# Swapping residues in an antibody against ribosome-binding factor A

The starting design was an antibody Fv whose heavy chain (HC) and light chain (LC) sat across a helical stretch of bacterial ribosome-binding factor A, with the HC also reaching the neighboring strands. All structures here were computed, and every effect on binding is an estimate that no experiment has checked.

Target sequence: MSNLLRQNSDGPRRPLRLGAELEREMPGMIREIVDVPTDMIVSVTGVSVTDDLSLAEVFFSVIGQSMTGVALERLLNKNRGKFRTAIAKRFVMRHHPDVKFRYDETPAKAARIEELLKQVRSGDL

Starting design: VH: EVKLEESGGGLVQPGGSMKLSCVASGITFSRYVMSWVRQSPEKGLEWVAEIANKPYSYATHYAASVKGRFTISRDDSKSSVYLQMNNLRPEDTGIYYCTTISVSQLAMEYWGQGTSLTVSS VL: DIVLTQSPASLAVSLGQRATISCRASESVSEFSSDYLNWFQQRPGQPPKLLIYAASNLHSGVPARFSGSGSGTDFSLNIHPMEEDDTAMYFCQQGYSSPITFGGGTKLEIK

Backbone model:
């Protein structure tokens, strides 16, 4: 016979809830933990959390010239321990997730297409 | 501009089948959890099913009233989500909306216009 | 399942006045210092439209005369000043637990 206190309300949505909170807080944590070059804009594009809340994958994009997204991914992942500590300070939980950063190329590809379209329109005027 | 467009609704007899489709544009489709919500005068707004994106392994969840009869699926290359509905009952009658669930907001951010399903003999 | 009870079922408000719609959840919809309660507007013949997410955050493009408040089990949607275009059905929705559930709706109209 199961203990009913949290099972139905905590089913598949608790990872989604934690993921949403991490997505909101992560930009601030990145600025606190990592020295991002001033010409760079780093955006968190998503967070996914495993069912047991043991791992958070953080997806990000960049605009700027000083670092590639791949280089920034390596730098962020080098600091995973500091991110876990920062999460522990922000959320009261029995166990806190590890963090893994993944570079998301999709916004950069979309922005390039939009810039090309702007150039065509400007040339027409 | 974000646009969700449902299709496939109509009139069907009890026990019949129907497949709904929804095509999205103006969003990065692969970033959204997709969902179907239905609306009827008797029950109001009722969540039906959801399908997560790739980071959540495309996990599916169903309302108890449709589990085993309905199957949600998605094709990210076509920016499309589908609802296969089998063994339809009169109580499945309603307007079916395709929605996006913003993972960061945990809210149904964008909705289609809806497609009407009537299950009647 | 978390039941959302809206009150009143129907409300008439004079132009320029304040409309207040309540939503009560049968269980708390709050965790991680956040409230997983959303508000939707539905005009006749249209799909629902997101107004407020996480109890109090205004969705992009929604006029500032809409606001949300509350936590835990008790939530409110406020509209001030009331305008003609605000005549619609209003629904609360919880995204806290599966199944996702909606309130029964509140019909708002000009007095």
């Amino acid at each position: 016979m199961s203990n009913l206190l949290r099972q139905n309300s905590d089913g598949p949505r608790r990872p989604l809830r934690l993921g949403a909170e991490l997505e909101r807080e992560m930009p601030g944590m990145i600025r606190e933990i990592v020295d991002v070059p001033t010409d760079m804009i780093v955006s968190v594009t998503g967070v996914s959390v495993t069912d047991d809340l043991s791992l958070a994958e953080v997806f990000f994009s960049v605009i700027g010239q000083s670092m590639t997204g791949v280089a920034l991914e390596r730098l962020l992942n080098k600091n995973r321990g500091k991110f876990r500590t920062a999460i522990a300070k922000r959320f009261v939980m029995r166990h806190h997730p590890d963090v893994k950063f993944r570079y998301d190329e999709t916004p950069a590809k979309a922005a390039r297409i939009e810039e090309l379209l702007k150039q065509v329109r400007s040339g027409d005027l | 501009e974000v646009k969700l467009e449902e299709s496939g609704g109509g009139l069907v007899q009890p026990g019949g089948s129907m497949k709904l489709s929804c095509v999205a544009s103006g969003i990065t489709f692969s970033r959204y959890v997709m969902s179907w919500v239905r609306q009827s005068p008797e029950k109001g707004l009722e969540w039906v099913a959801e399908i997560a994106n790739k980071p959540y392994s495309y996990a599916t969840h169903y309302a108890a009233s449709v589990k085993g009869r309905f199957t949600i699926s998605r094709d990210d290359s076509k920016s499309s989500v589908y609802l296969q509905m089998n063994n339809l009952r009169p109580e499945d009658t309603g307007i079916y909306y395709c929605t996006t669930i913003s993972v960061s907001q945990l809210a149904m951010e964008y909705w289609g216009q809806g497609t009407s399903l009537t299950v009647s003999s | 399942d978390i039941v959302l009870t809206q009150s009143p079922a129907s409300l008439a408000v004079s132009l320029g006045q304040r409309a207040t719609i309540s939503c009560r959840a049968s269980e708390s919809v709050s965790e991680f210092s956040s409230d997983y309660l959303n508000w939707f507007q539905q005009r006749p013949g249209q799909p629902p439209k997101l107004l407020i997410y996480a109890a109090s955050n205004l969705h992009s493009g929604v006029p500032a005369r809409f606001s949300g408040s509350g936590s835990g089990t008790d939530f409110s949607l406020n509209i001030h000043p009331m305008e003609e275009d605000d005549t619609a059905m209003y629904f609360c929705q919880q995204g806290y637990s599966s199944p996702i559930t909606f309130g029964g709706g509140t019909k708002l109209e000009i007095k």

Numbering runs sequentially along each chain, not by an antibody scheme. Binder residues are marked HC or LC, and unmarked residues belong to the target.

HC Glu50 formed a salt bridge with the target's Arg13, and LC Glu31 did so with Arg14 and Arg17. LC Phe32 nestled among Arg14, Arg17, Leu18, Glu21, Phe91 and Met93. HC Tyr56 lay against Leu16 and Ser48, while HC Arg31 paired with Asp104.

## LC Y53P

LC Tyr53, a framework residue, only grazed Arg24. With proline in its place, predicted affinity was essentially unchanged, and the starting design remained the running best.

The proline made no lasting target contact, although HC Arg31 gained a salt bridge with Glu23. The tyrosine had probably contributed little.

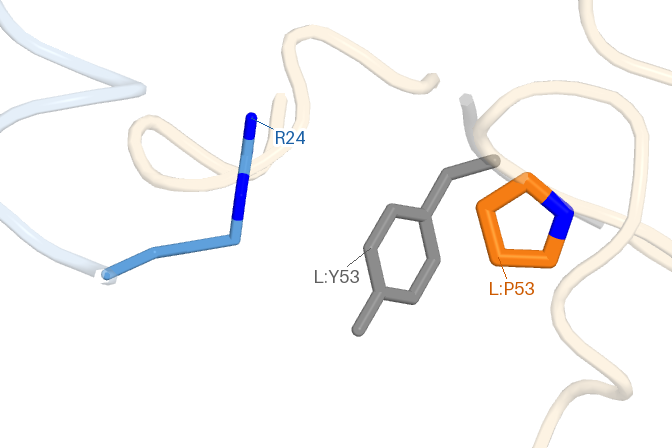
LC Y53P near Arg24, with the old side chain in gray, the new one in orange and the target in blue. In every panel, a dashed line is a polar contact in that particular model; the text counts only contacts that most of the models share.

## HC P55Y

HC Pro55, in CDR-H2, rested against Phe59 on a target strand. The tyrosine mutant was predicted to bind better and became the running best.

The pose shifted. HC Tyr55 packed against Thr45, Gly46 and Phe59 and hydrogen-bonded to Thr45 and Asp104, while its backbone bonded to Ser48. Tyrosine likely suited this surface because its ring could cover the strands while its hydroxyl reached polar groups. Removing proline also freed a backbone NH.

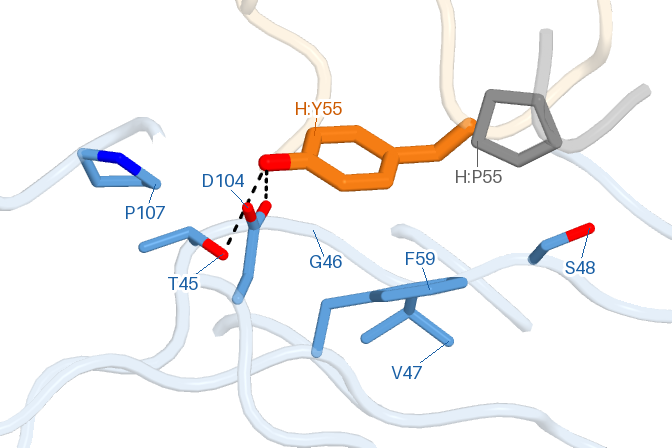
HC P55Y with Thr45, Gly46, Ser48, Phe59 and Asp104.

## HC A52Y and HC K54R

Also in CDR-H2, HC Ala52 had no steady target contact, and HC Lys54 just brushed Asp104 and Thr106. Swapping both increased predicted affinity, giving a new running best.

HC Tyr52 reached Leu16. HC Arg54 formed a salt bridge with Asp104 and both packed against and hydrogen-bonded to Thr106, though HC Ser104 lost its packing with Glu23. Added nonpolar contact and arginine's broad, hydrogen-bonding tip could each have helped, but their effects were not separated.

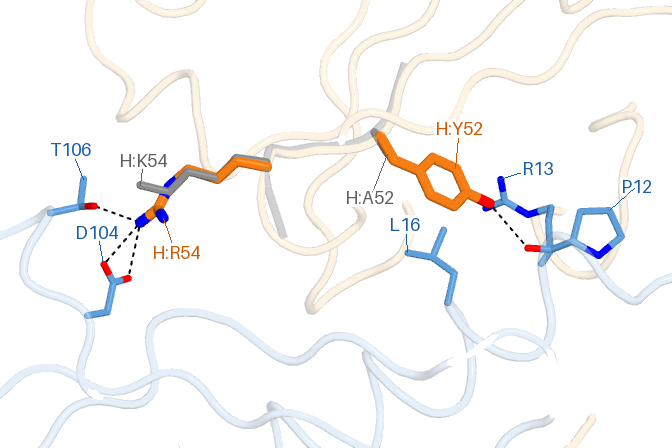
HC A52Y and HC K54R with Pro12, Arg13, Leu16, Asp104 and Thr106.

## HC S104T and LC Y96F

HC Ser104, in CDR-H3, made a backbone hydrogen bond to Arg24. LC Tyr96, in CDR-L3, made one to Arg17 and also leaned against it. This mutant was expected to bind about as well as the running best and was not kept.

Both backbone bonds survived, as did the ring's contact with Arg17. HC Thr104 added packing against Glu23 and Arg24, with no evident benefit to the pair.

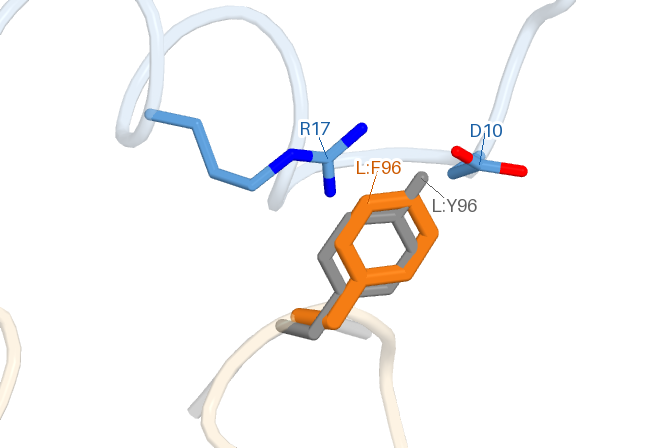
LC Y96F beside Asp10 and Arg17.

## LC Y96F

Here only LC Tyr96, with its packing and backbone bond to Arg17, was swapped. Predicted affinity held steady, so the tyrosine stayed.

Phenylalanine reproduced both interactions, suggesting that the hydroxyl was dispensable.

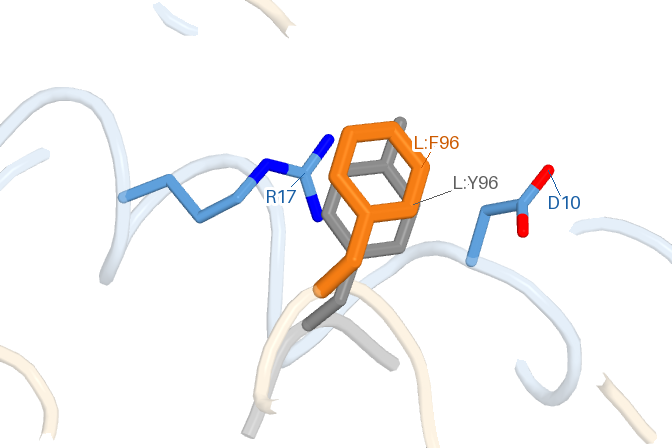
The single swap LC Y96F with Asp10 and Arg17.

## HC R54K, HC Y55F, HC L106G and LC S33G

HC Arg54 engaged Asp104 and Thr106, and HC Tyr55 covered the strands. HC Leu106, in CDR-H3, lay against Leu16, Arg17 and Ala20, whereas LC Ser33, in CDR-L1, had no regular partner. The combined mutant was expected to be a much weaker binder and was discarded.

The antibody moved, and HC Phe55 landed on Leu116, Gln119 and Val120, near the target's C-terminus. HC Lys54 and both glycines made no persistent contact, and HC Tyr52 left Leu16 for Pro12. Removing polar anchors and a hydrophobic side chain together probably unsettled the pose, but no single swap could be blamed.

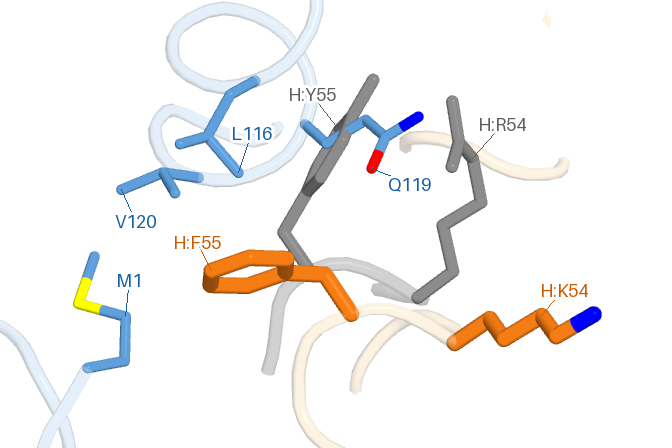
HC Y55F and HC R54K with Met1, Leu116, Gln119 and Val120, the old binder overlaid on the new pose.

## LC G95S

LC Gly95, in CDR-L3, hydrogen-bonded to Arg13 through its backbone. Serine made no appreciable difference to predicted binding and was not adopted.

The same bond remained, as might be expected of an interaction that needs no side chain.

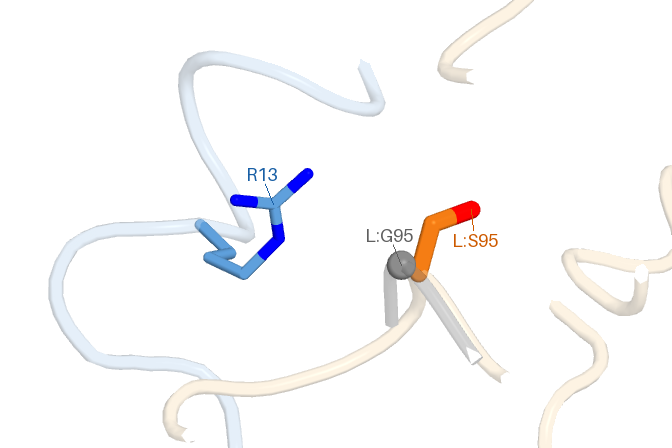
LC G95S next to Arg13.

## LC Y36E

LC Tyr36, in CDR-L1, packed against Arg17 and hydrogen-bonded to Glu21. The glutamate mutant was predicted to bind worse, leaving the running best in place.

LC Glu36 still touched Arg17 but made no bond to Glu21. LC Ser34 also lost its bond to Glu21, LC Phe32 its contact with Phe91, and LC Ser98 its contact with Arg13. An acid may look attractive beside an arginine, but this one could not replace tyrosine as a donor to Glu21. Leaving that residue without either partner may explain the decline.

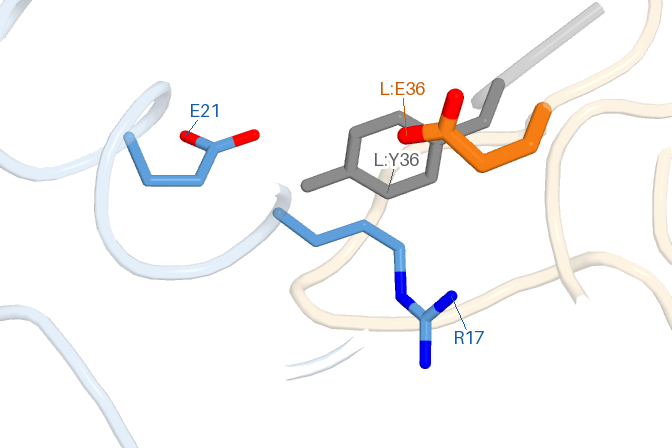
LC Y36E with Arg17 and Glu21.

## HC S30H

HC Ser30, in CDR-H1, had no consistent contact with the target. Predicted affinity stayed about level with histidine, and the swap was dropped.

The larger side chain found no partner either, so the position seemed peripheral.

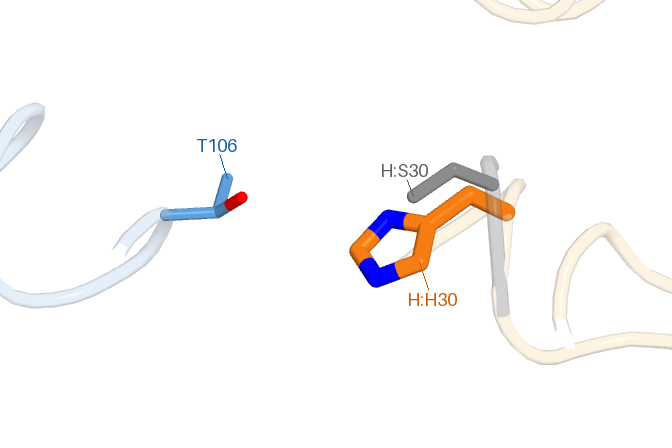
HC S30H with the target's Thr106.

## HC Y52L, HC I101M, HC V103G and LC Y96F

HC Tyr52 packed against Leu16. In CDR-H3, HC Ile101 made no steady contact, and HC Val103 skimmed Leu16, Ala20 and Glu23. LC Tyr96 still held Arg17. This mutant was expected to be a stronger binder, and all its swaps entered the running best.

HC Leu52 and LC Phe96 preserved their predecessors' contacts. HC Met101 grazed Arg13, and HC Gly103 lightly touched Ala20 and Glu23. HC Ser104 regained its packing with Glu23, while HC Tyr56 lost a bond to the Val47 backbone.

These small changes did not clearly explain the gain. LC Y96F had been neutral alone, pointing tentatively to the HC swaps, whose reduced bulk may have let the loops settle against the helix.

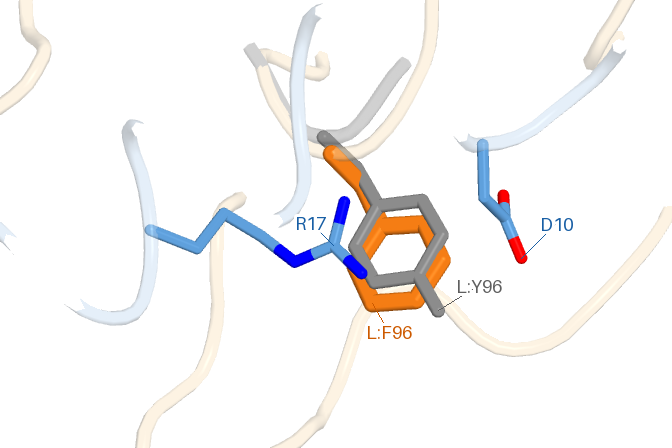
LC Y96F in this combined mutant, with Asp10 and Arg17.

## HC R31I, HC L52W, HC Y55W and LC Y36D

HC Arg31, in CDR-H1, now lay against Thr45 and bonded to its backbone. HC Leu52 touched Leu16, HC Tyr55 bonded to Thr45, Ser48 and Asp104, and LC Tyr36 bridged Arg17 and Glu21. Predicted affinity decreased with these swaps, and none was retained.

In a shifted pose, HC Trp52 spread across Pro12, Arg13 and Leu16. HC Trp55 packed against Phe59 and Asp104 but lacked the tyrosine's hydrogen bonds. HC Ile31 scarcely reached Thr45, and LC Asp36 kept only the Arg17 contact. The extra aromatic surface apparently could not make up for the lost polar interactions.

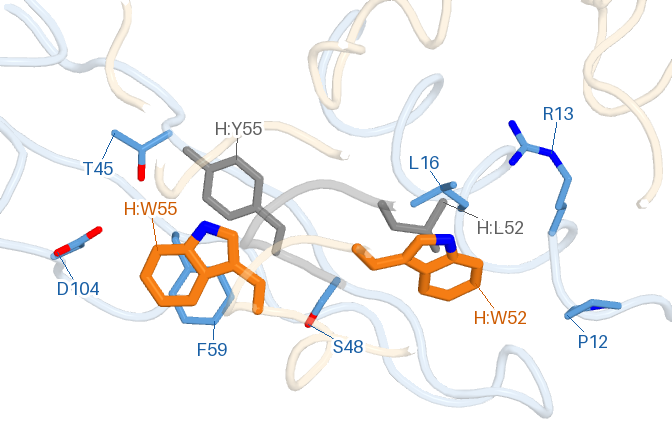
HC L52W and HC Y55W with Pro12, Arg13, Leu16, Thr45, Ser48, Phe59 and Asp104.

## LC G95S in the updated background

By now LC Gly95 made only a glancing contact with Arg13. The serine mutant was again predicted to bind about equally well, and glycine stayed.

LC Ser95 restored the backbone bond to Arg13, which suggested that this bond added little.

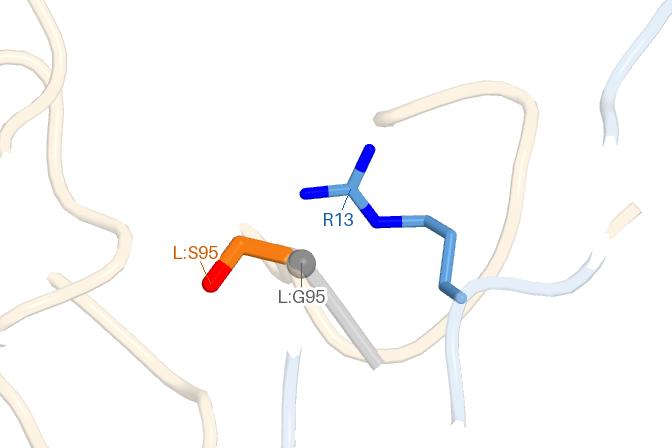
LC G95S in the updated background, beside Arg13.

## LC S34N and LC Y36E

In CDR-L1, LC Ser34 and LC Tyr36 both hydrogen-bonded to Glu21, and the tyrosine also touched Arg17. Swapping them together left predicted affinity much the same, so the running best stood.

LC Asn34 bonded to Glu21 and packed against it. LC Glu36 retained contact with Arg17 but placed its negative charge near Glu21. Asparagine may have offset the penalty seen with LC Y36E alone by keeping Glu21 engaged, although the background had also changed.

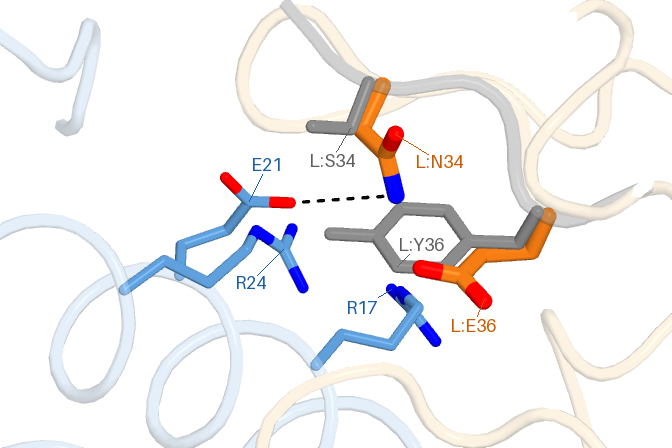
LC S34N and LC Y36E with Arg17, Glu21 and Arg24.

## HC G103F and LC F96T

HC Gly103 sat lightly against Ala20 and Glu23, while LC Phe96 provided packing and a backbone bond to Arg17. The mutant was expected to be a weaker binder and was set aside.

LC Thr96 kept both interactions, and HC Phe103 pressed against Leu16, Gly19 and Ala20. However, HC Tyr56 lost its packing with Val49, HC Ser104 with Glu23, and HC Leu106 with Leu16. The new ring may have crowded out its neighbors, though losing the LC ring could also have mattered.

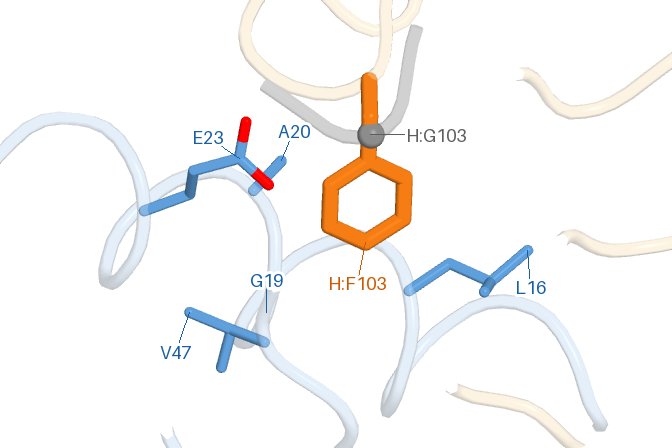
HC G103F with Leu16, Gly19, Ala20, Glu23 and Val47.

## LC S34F and LC I100Y

LC Ser34 bonded to Glu21, and LC Ile100, in CDR-L3, rested against Arg13. With aromatic residues at both sites, the mutant was predicted to bind worse and was not carried forward.

LC Phe34 packed against Arg24 but had no side-chain donor for Glu21. LC Tyr100 lost Arg13 and only brushed Leu16, while LC Phe32 lost its packing with Arg17. The larger rings seemed to trade well-placed contacts for less useful ones.

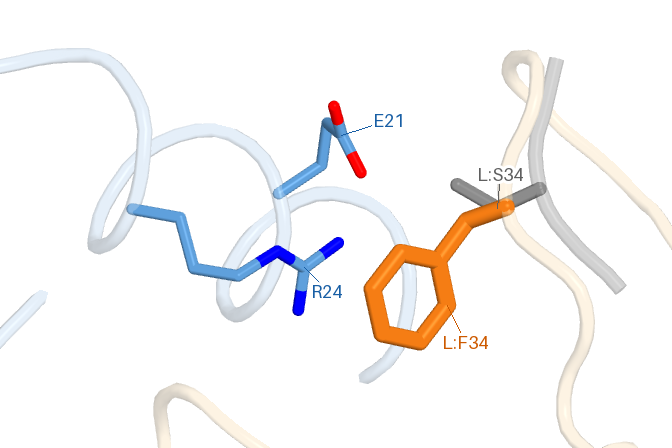
LC S34F with Glu21 and Arg24.

## The resulting design

The best design overall carried HC A52L, K54R, P55Y, I101M and V103G, together with LC Y96F. It was predicted to bind far better than the start, and its interface was modeled with confidence.

Final design: VH: EVKLEESGGGLVQPGGSMKLSCVASGITFSRYVMSWVRQSPEKGLEWVAEILNRYYSYATHYAASVKGRFTISRDDSKSSVYLQMNNLRPEDTGIYYCTTMSGSQLAMEYWGQGTSLTVSS VL: DIVLTQSPASLAVSLGQRATISCRASESVSEFSSDYLNWFQQRPGQPPKLLIYAASNLHSGVPARFSGSGSGTDFSLNIHPMEEDDTAMYFCQQGFSSPITFGGGTKLEIK

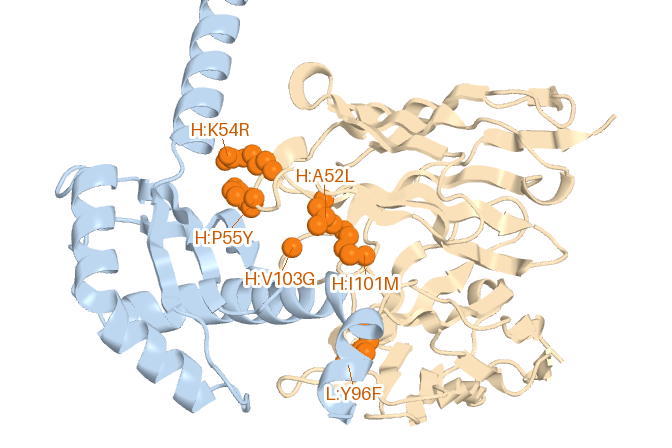
The final complex, with the target in pale blue, the binder in pale orange and side chains that differ from the start as orange spheres.

## What this target wants

On the target's strands and around Asp104, the predictions favored side chains that combined packing with hydrogen bonding. HC Tyr55 had the clearest support, having improved predicted affinity by itself. HC Arg54 beside Asp104 and Thr106, and leucine or tyrosine at HC 52 against Leu16, appeared in favorable combinations.

Along the helix, the favored models paired the target's arginines with HC Glu50 and LC Glu31, and covered nonpolar surface with LC Phe32, HC Tyr56 and HC Leu106. Of these, only the leucine was ever swapped, so their importance was inferred mainly from contacts. Glu21 appeared to need a hydrogen-bond donor, supplied by LC Tyr36 and by serine or asparagine at LC 34. LC 96 accepted either tyrosine or phenylalanine, while HC 30, LC 53 and LC 95 were indifferent to the swaps tried.

The predictions argued against an acid at LC 36 on its own and against combinations that stripped hydrogen bonds from HC 55. Large rings at HC 103, LC 34 and LC 100 also warranted caution, although each was tested only alongside another swap. Added bulk was generally unfavorable when it came at the cost of established contacts.